Designing an antibody Fv against a YCII-related protein

The target is a YCII-related domain-containing protein from Uliginosibacterium sp.: MKYYVIESHFEKPFETFGDIVPQHRAWLQAWYDKGVLLCSGPKSDKTGGMLVGRADDISAMQALIDGDPYHRNGLARYRIQEFDAVKKAAVLEAG

The starting binder is an antibody Fv: VH: EVQLQQSGAELVKAGASVKLSCPASGLTFTDHDMHWVKQRPEQGLEWIGRINAKDGSTKFDPKFQGKATITADTSSNTAYLQLSSLTSEDTAVYYCARRYKLSLDYWGQGTTLTVSS VL: DIQMTQSSSSFSVSLGDRVTITCKATEDVGPYVAWYQQKPGSAPRLLISGADYLETGVPSRFSGSGSGKDYTLSITSLQTEDVATYYCQQNLLYSFTFGGGTKLEIK

A model of the two together, with the target as the first chain:
Amino acid sequence: MKYYVIESHFEKPFETFGDIVPQHRAWLQAWYDKGVLLCSGPKSDKTGGMLVGRADDISAMQALIDGDPYHRNGLARYRIQEFDAVKKAAVLEAG
Amino acid sequence: EVQLQQSGAELVKAGASVKLSCPASGLTFTDHDMHWVKQRPEQGLEWIGRINAKDGSTKFDPKFQGKATITADTSSNTAYLQLSSLTSEDTAVYYCARRYKLSLDYWGQGTTLTVSS
Amino acid sequence: DIQMTQSSSSFSVSLGDRVTITCKATEDVGPYVAWYQQKPGSAPRLLISGADYLETGVPSRFSGSGSGKDYTLSITSLQTEDVATYYCQQNLLYSFTFGGGTKLEIK
């Protein structure tokens, strides 16, 4: 099990995203429910977002990100950073 | 132009092993997962597994764990499928395919494997 | 493990028909569905990715739709070259599985 920090960058102004915003939020919720995404949110400069997730390998995480409505619609691009979570909070040990 | 030029047909005795090759060209090999798919005569497609060409990590359908091994050689841009302890059930066409985003967009022509008793 | 079921193994069709092929998943697969066409003696060809995205070079008479567990491939005005076997596939990050295939045959 590897952990990932995923940074997105918006390719278009957020106000142009329209109906893709609720689709993206539904996509986030589905992966929260499966325990693959752990948290996410906008960056403070509003140029994109950050996601934290876990998967068996980077190919699995990339496949998940490829299905993001923002990415599918050309609204965001992503950088994925893998790391080994050698220390983590007890809530992550259970899940 | 992306091309996956799979190795030629194989006739192999039951109980032996075989290694099928999938040289790739027209792409940056380490940027893609390579997949293997089995198709028995007159049957549907079965996903075998995949390899990440950059880091060598693999994943398999449970039915092929212990049967199949997938490797890649970045110096020759070639993915390999090795099948062990061959039986008549392994007689099939084996395809390699490249994953791009949400799909397998380029497929090799397939390698026919015939397992004789 | 996610199973993909195509309820019809074959259809007898006529040129010009509207054909709809269905695929059902055992759980919600979201947009992680693809459709492939295969003609005898040839490798599969990607038609639709992400459930509804028509790949470059695929005729506009093909379309994909669906959500949750239920997905469809539609062909409007069937042509001779569309006689083939069609497979759905889920491609979630943990596993890939194909449907059993649906073969189109001319009456």
């Amino acid at each position: 099990m590897k952990y990932y920090v995923i940074e997105s960058h918006f390719e278009k102004p957020f106000e142009t995203f329209g109906d893709i915003v609720p689709q993206h939020r539904a996509w986030l919720q589905a992966w929260y429910d499966k325990g693959v995404l752990l948290c996410s949110g906008p960056k403070s400069d509003k140029t994109g977002g950050m996601l934290v997730g876990r998967a068996d390998d980077i190919s699995a995480m990339q496949a998940l990100i490829d299905g993001d409505p923002y990415h599918r619609n050309g609204l965001a691009r992503y950088r994925i950073q893998e790391f080994d979570a050698v220390k983590k909070a007890a809530v992550l040990e259970a899940g | 132009e992306v091309q996956l030029q799979q190795s030629g047909a194989e006739l192999v005795k039951a109980g032996a092993s075989v290694k099928l090759s999938c040289p790739a060209s027209g792409l940056t090999f380490t940027d893609h997962d390579m997949h293997w798919v089995k198709q028995r005569p007159e049957q549907g497609l079965e996903w075998i597994g995949r390899i990440n060409a950059k880091d060598g990590s693999t994943k398999f359908d449970p039915k092929f764990q212990g049967k199949a091994t997938i490797t890649a050689d970045t110096s020759s841009n070639t993915a390999y499928l090795q099948l062990s302890s061959l039986t008549s059930e392994d007689t099939a066409v084996y395809y390699c395919a490249r994953r791009y985003k949400l799909s397998l967009d380029y497929w090799g022509q397939g390698t026919t494997l015939t397992v004789s008793s | 493990d996610i199973q993909m079921t195509q309820s019809s193994s074959s259809f007898s069709v006529s040129l010009g028909d509207r054909v709809t092929i269905t695929c059902k998943a055992t759980e919600d697969v979201g947009p992680y569905v693809a459709w492939y066409q295969q003609k005898p003696g040839s490798a599969p060809r990607l038609l639709i990715s992400g459930a509804d995205y028509l790949e470059t070079g695929v005729p506009s008479r093909f379309s994909g739709s669906g959500s949750g567990k239920d997905y469809t491939l539609s062909i409007t005005s069937l042509q001779t070259e569309d006689v083939a076997t069609y497979y759905c596939q889920q491609n979630l990050l943990y596993s890939f599985t194909f449907g059993g295939g649906t073969k189109l045959e001319i009456k």

The site is largely helical. Target Trp27, Trp31, Ala60, Ala63 and Leu64 form a hydrophobic patch, met mainly by the light chain. Target Asp56, Asp57 and Asp66 pair with basic heavy-chain residues, and target Arg72 with light Asp52. Numbering is sequential along each chain, and binder residues are always marked heavy or light. Every structure and binding verdict here comes from computation, not experiment. Each design edits the incumbent, the best design so far.

The first design puts glutamate in place of heavy Leu102 and aspartate in place of light Tyr94. Predicted binding is far worse than the incumbent's, and no reliable pose emerges. The leucine lies against target Asp66, Gly67 and Arg72, while the tyrosine has no stable partner. An acid near target Asp66 may be repelled.

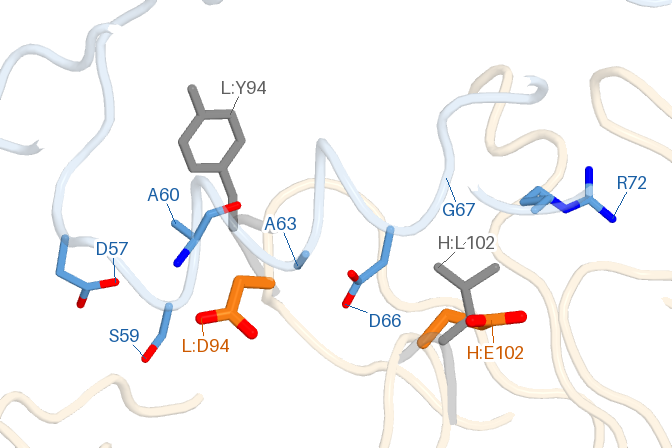
Glutamate at heavy 102 and aspartate at light 94 are overlaid on the earlier pose near target Ala60, Asp66 and Arg72, with old side chains gray, new ones orange and target residues blue. Each close-up shows one of several predicted models, with close polar atoms joined by dashes; the text counts only contacts that most of the models share.

Glutamate in place of heavy Asp33, with asparagine in place of heavy Arg50, is predicted to make the binder far less potent. The original residues hydrogen-bond to target Ser59 and form a salt bridge with target Asp57, respectively. The variant cannot be placed confidently, but a short, neutral asparagine could not keep that bridge.

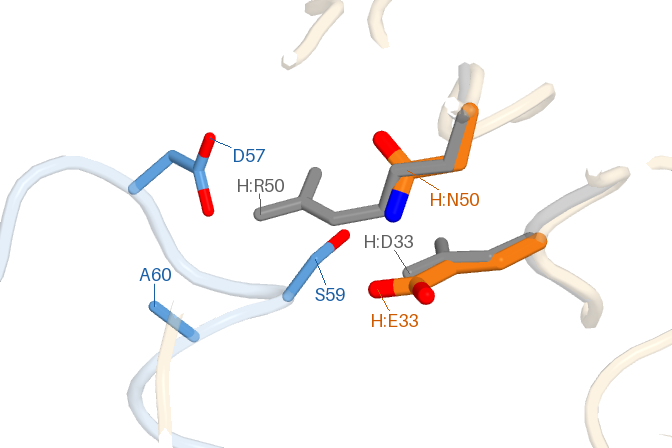
Glutamate at heavy 33 and asparagine at heavy 50 are overlaid on the earlier pose near target Asp57 and Ser59.

With methionine in place of both light Leu92 and light Leu93, the computed binding outlook is strongly positive. Both CDR-L3 positions keep their contact with target Trp31. Light Met92 adds target Lys34, while light Met93 retains target Ala60 and Leu64 and adds Val36 and Ala55. Light Tyr94 also gains a hydrogen bond to the backbone of target Asp56. Longer, flexible side chains plausibly cover the patch better. This design becomes the incumbent.

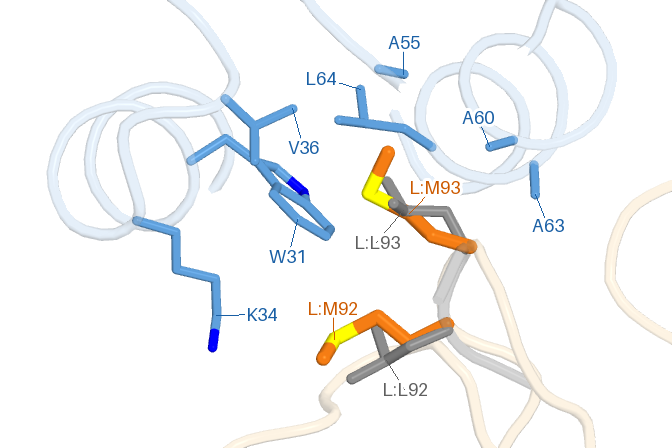
Methionines at light 92 and 93 appear with target Trp31, Lys34, Val36 and Leu64.

For the binder carrying asparagine in place of heavy Lys59 and methionine in place of light Tyr32, modelled association is strongly disfavored, with no dependable pose. In the incumbent, the lysine pairs with target Asp56. The tyrosine rests on target Trp31, Leu64 and Gly67, hydrogen-bonding to Trp27, Trp31 and the Leu64 backbone. Methionine offers neither its ring nor its hydroxyl.

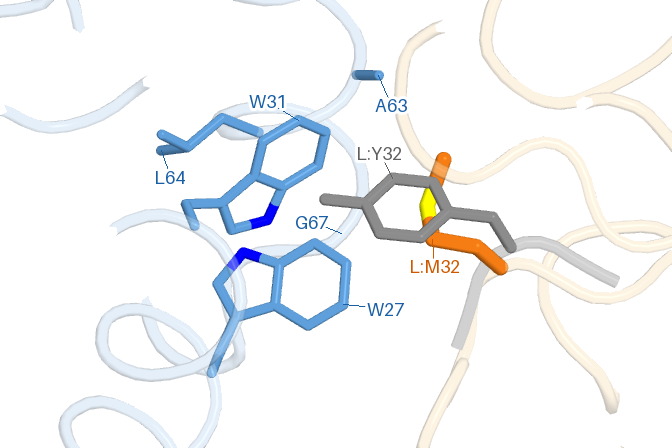
Methionine at light 32 appears with target Trp27, Trp31 and Leu64.

Tyrosine in place of heavy Leu102 and leucine in place of light Met93 give a far worse prediction than the incumbent. The pose is uncertain. A bulky ring may not fit where the CDR-H3 leucine meets target Asp66, Gly67 and Arg72, although the methionine's reach is given up too.

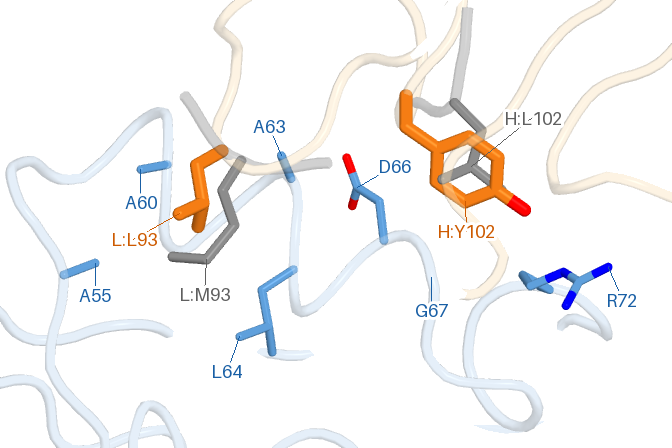
Tyrosine at heavy 102 and leucine at light 93 appear with target Leu64, Asp66 and Arg72.

Leucine in place of heavy Asp33, aspartate in place of heavy Arg50, histidine in place of light Tyr32 and arginine in place of light Tyr94 are expected to leave the binder far less potent. The pose shifts. Heavy 33 loses its bond to target Ser59, and heavy 50 its bridge to target Asp57. The histidine still bonds to both target tryptophans but not to the Leu64 backbone, and the new arginine approaches target Arg54. Mismatched charges probably contribute.

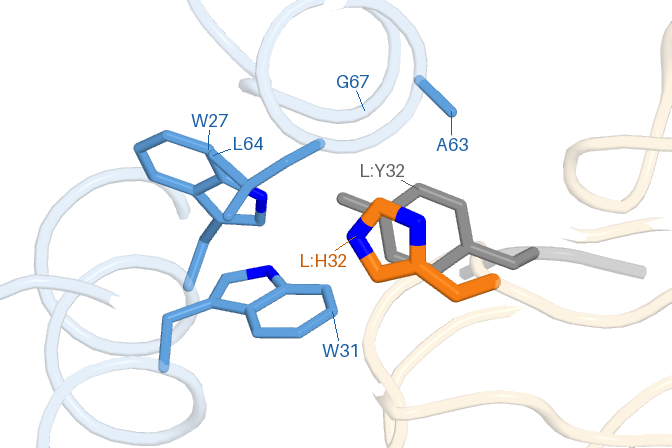
Histidine at light 32 appears with target Trp27, Trp31 and Leu64.

With alanine in place of heavy Lys101 and leucine in place of light Met93, the predicted outlook is negative. The lysine only grazes target Asp66 and His71, and alanine grazes Asp66 alone. Light 93 loses target Ala55, and light Pro31 loses target Arg72. These small losses may add up.

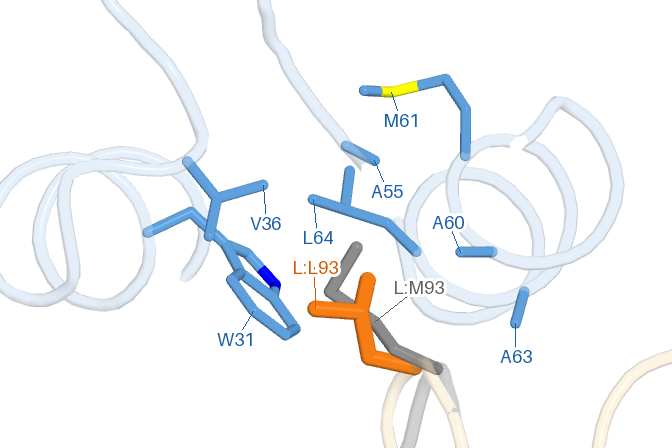
Leucine at light 93 appears with target Trp31, Val36 and Ala55.

For the design with leucine in place of heavy Asp55, tyrosine in place of light Pro31, histidine in place of light Gly50 and tryptophan in place of light Tyr94, computed association is heavily disfavored. The aspartate merely brushes target Ile58, but the proline and glycine both meet target Arg72, and the original tyrosine covers target Ala55, Asp56 and Ala60. Larger rings may crowd these spots, though there is no trustworthy pose to check.

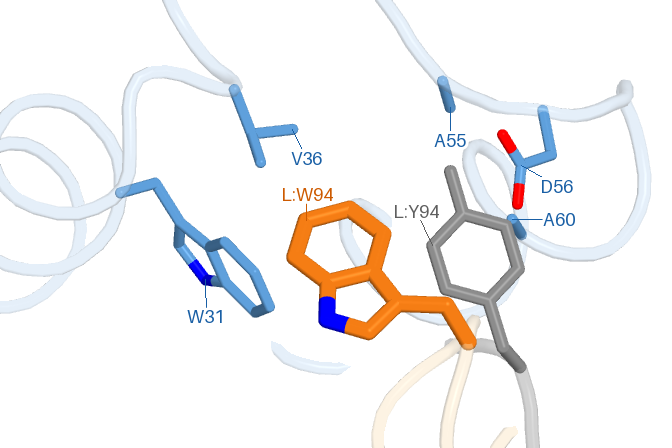
Tryptophan at light 94 appears with target Ala55, Asp56 and Ala60.

Tryptophan in place of light Tyr32 and histidine in place of light Gly50 are predicted to bind far worse, without a settled pose. Tryptophan lacks the tyrosine's hydroxyl, and histidine adds bulk where the glycine backbone hydrogen-bonds to target Arg72. Either could be responsible.

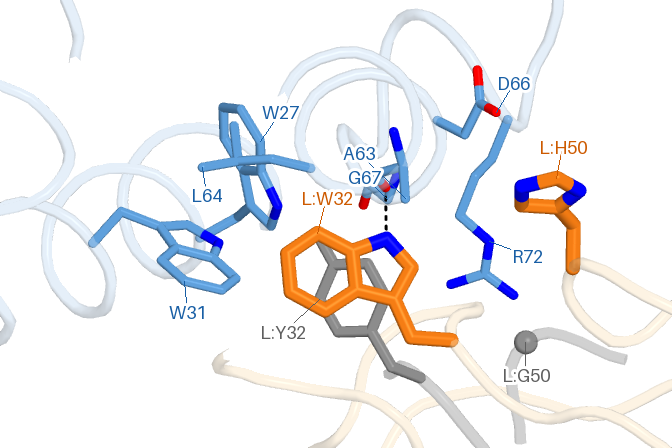
Tryptophan at light 32 and histidine at light 50 appear with target Trp27, Trp31 and Arg72.

Lysine in place of heavy Ser57, tyrosine in place of heavy Arg99, and leucine in place of both light Met93 and light Tyr94 are predicted to make the binder more potent. Where serine hardly meets the target, lysine forms a salt bridge with target Glu82, albeit near the like charge of Lys2. Heavy 99 stays on target Ala63 and trades its bridge to Asp66 for a hydrogen bond. Both light positions release target Ala55, and light 94 moves from target Asp56 and Ala60 to Ser59 and Ala63. Packing along the helix may explain the gain, but no edit is isolated. All four carry forward.

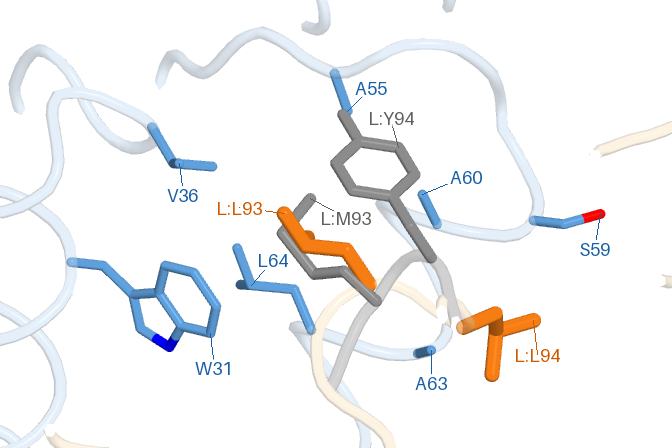
Leucines at light 93 and 94 appear with target Trp31, Ser59 and Ala63.

With phenylalanine in place of both light Tyr53 and light Leu93, the modelled outlook is negative. Light 53 loses a marginal contact with target Arg72. Light 93 keeps target Trp31 and Val36 but loses Ala60 and Leu64, suggesting that a rigid ring follows this surface less well.

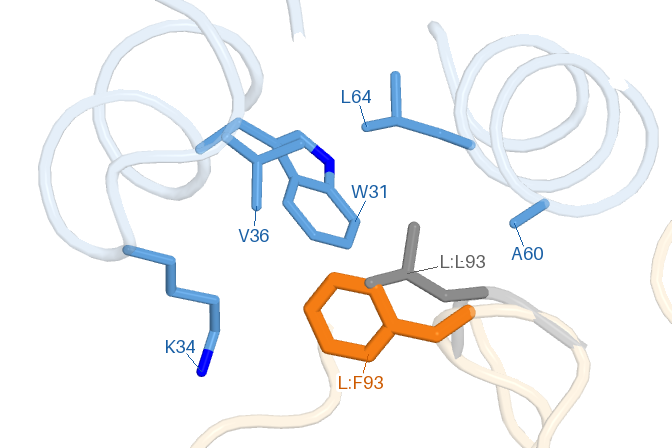
Phenylalanine at light 93 appears with target Trp31, Val36, Ala60 and Leu64.

For the binder carrying valine in place of light Gly30 and asparagine in place of light Pro31, predicted association is favored over the incumbent. The glycine has no stable contact, whereas valine reaches target Ala30. Asparagine gives up the proline's contact with target Gly67. The added hydrophobic contact is a plausible cause, and both CDR-L1 edits enter the incumbent.

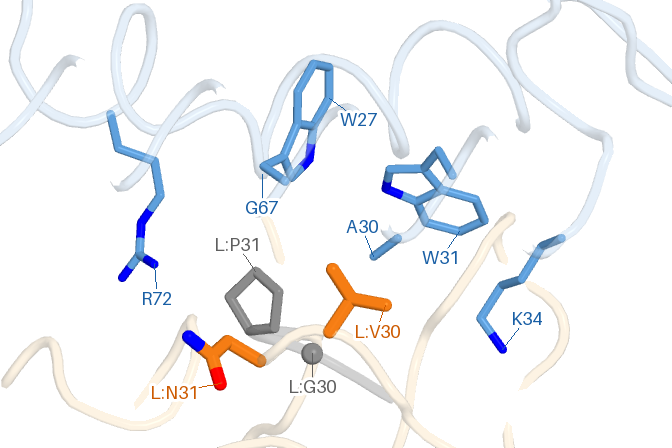
Valine at light 30 and asparagine at light 31 appear with target Ala30 and Gly67.

Arginine in place of heavy Tyr99 and phenylalanine in place of light Leu94 give a far worse prediction. Arginine restores the salt bridge to target Asp66, while light 94 leaves target Ser59 and Ala63 for Val36. Losing that helix packing may outweigh the bridge, or tyrosine may simply suit heavy 99 better.

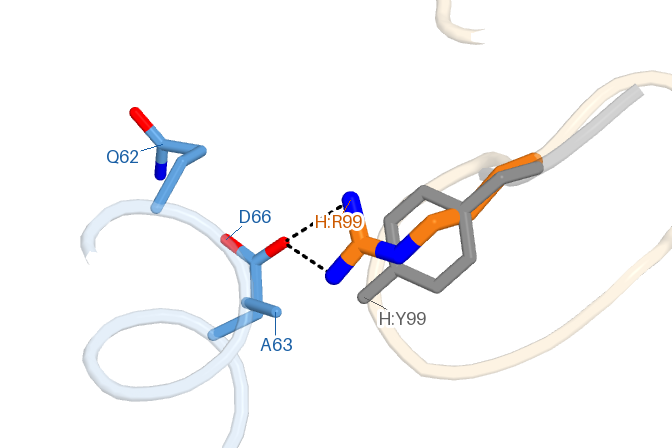
Arginine at heavy 99 appears with target Ala63 and Asp66.

Arginine in place of light Gly50 and tyrosine in place of light Leu93 are expected to render the binder far less potent. No convincing pose results. The arginine may repel target Arg72, the glycine's partner, and the ring may fit poorly where leucine meets target Trp31, Val36, Ala60 and Leu64.

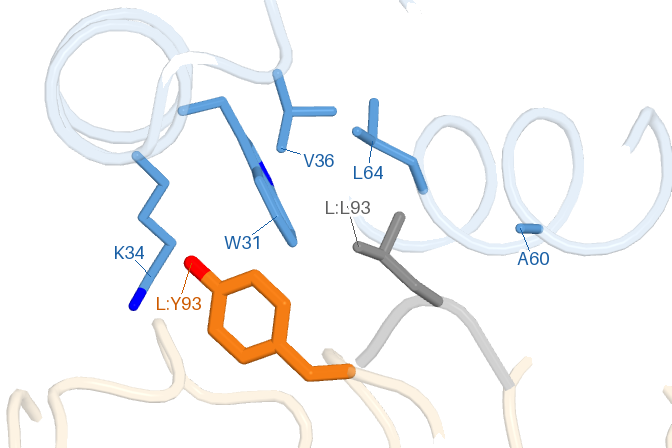
Tyrosine at light 93 is overlaid on the earlier pose near target Trp31 and Leu64.

With glutamine in place of light Tyr53 and glutamate in place of light Leu93, the computed outlook is strongly negative. Glutamine loses the faint contact with target Arg72. Glutamate pairs with target Lys34 but abandons the hydrophobic patch, and heavy Tyr99 loses its bond to target Asp66. A salt bridge seems poor compensation for that packing.

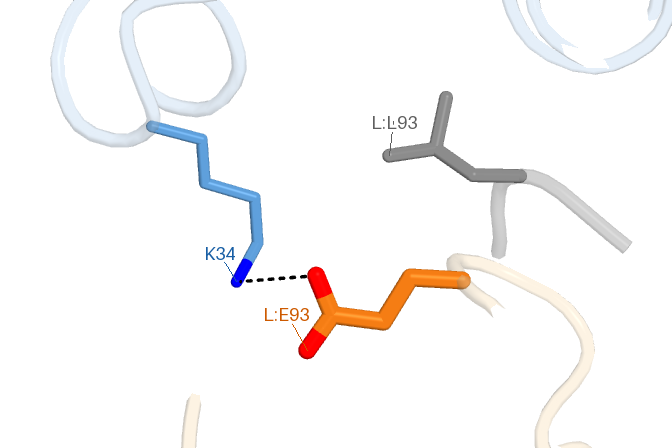
Glutamate at light 93 appears with target Lys34, with the old binder overlaid on the new pose.

For the design with valine in place of heavy Lys57, isoleucine in place of light Val30, threonine in place of light Tyr53 and proline in place of light Leu94, modelled association is strongly disfavored. The incumbent's lysine and tyrosine only skim the target, while its valine meets target Ala30 and its leucine target Ser59 and Ala63. Proline may distort CDR-L3, but without a reliable pose the contacts cannot settle the cause.

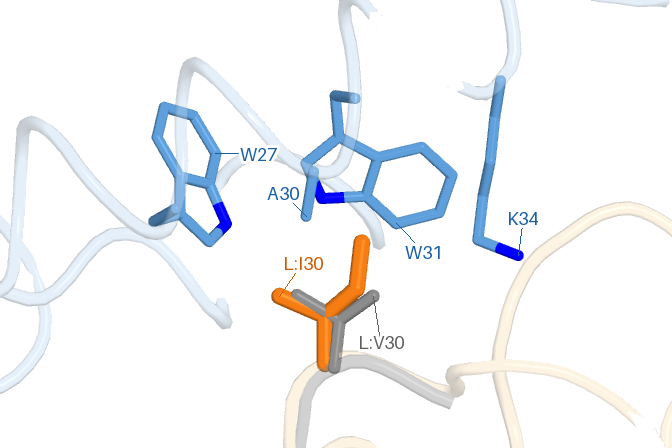
Isoleucine at light 30 is overlaid on the earlier pose near target Ala30 and Trp31.

The best design, predicted to bind far better than the start, has acquired heavy Lys57 and Tyr99 and light Val30, Asn31, Met92 and Leu94: VH: EVQLQQSGAELVKAGASVKLSCPASGLTFTDHDMHWVKQRPEQGLEWIGRINAKDGKTKFDPKFQGKATITADTSSNTAYLQLSSLTSEDTAVYYCARYYKLSLDYWGQGTTLTVSS VL: DIQMTQSSSSFSVSLGDRVTITCKATEDVVNYVAWYQQKPGSAPRLLISGADYLETGVPSRFSGSGSGKDYTLSITSLQTEDVATYYCQQNMLLSFTFGGGTKLEIK

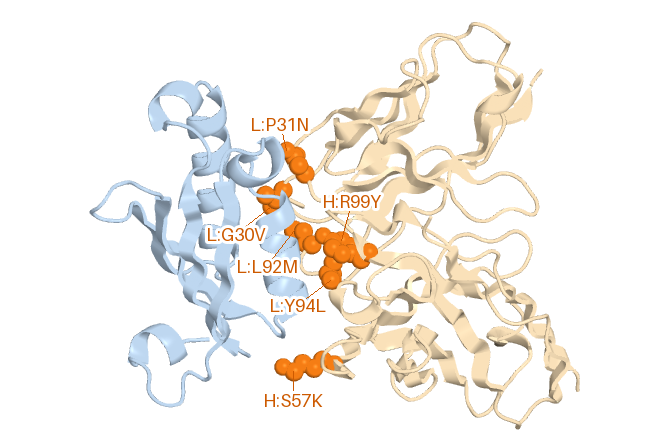
The final complex shows the target in pale blue, the binder in pale orange and the changed side chains as orange spheres.

The predictions favor aliphatic coverage of this target's hydrophobic patch: methionine at light 92 against target Trp31 and Lys34, leucine or methionine at light 93 across target Trp31, Val36, Ala60 and Leu64, leucine at light 94 on target Ser59 and Ala63, and valine at light 30 on target Ala30. Tyrosines at light 32 and heavy 99 combine packing with hydrogen bonds.

Around that core, they favor keeping heavy Arg50 and Lys59 opposite target Asp57 and Asp56, heavy Asp33 and Asn52 bonded to target Ser59, and heavy Leu102, light Gly50 and light Asp52 beside target Arg72. They disfavor rings or an acid at light 93, bulk at light 50, and removing the positive charges that face the target's acidic loop. Because every design combines edits, each single-position preference remains an inference.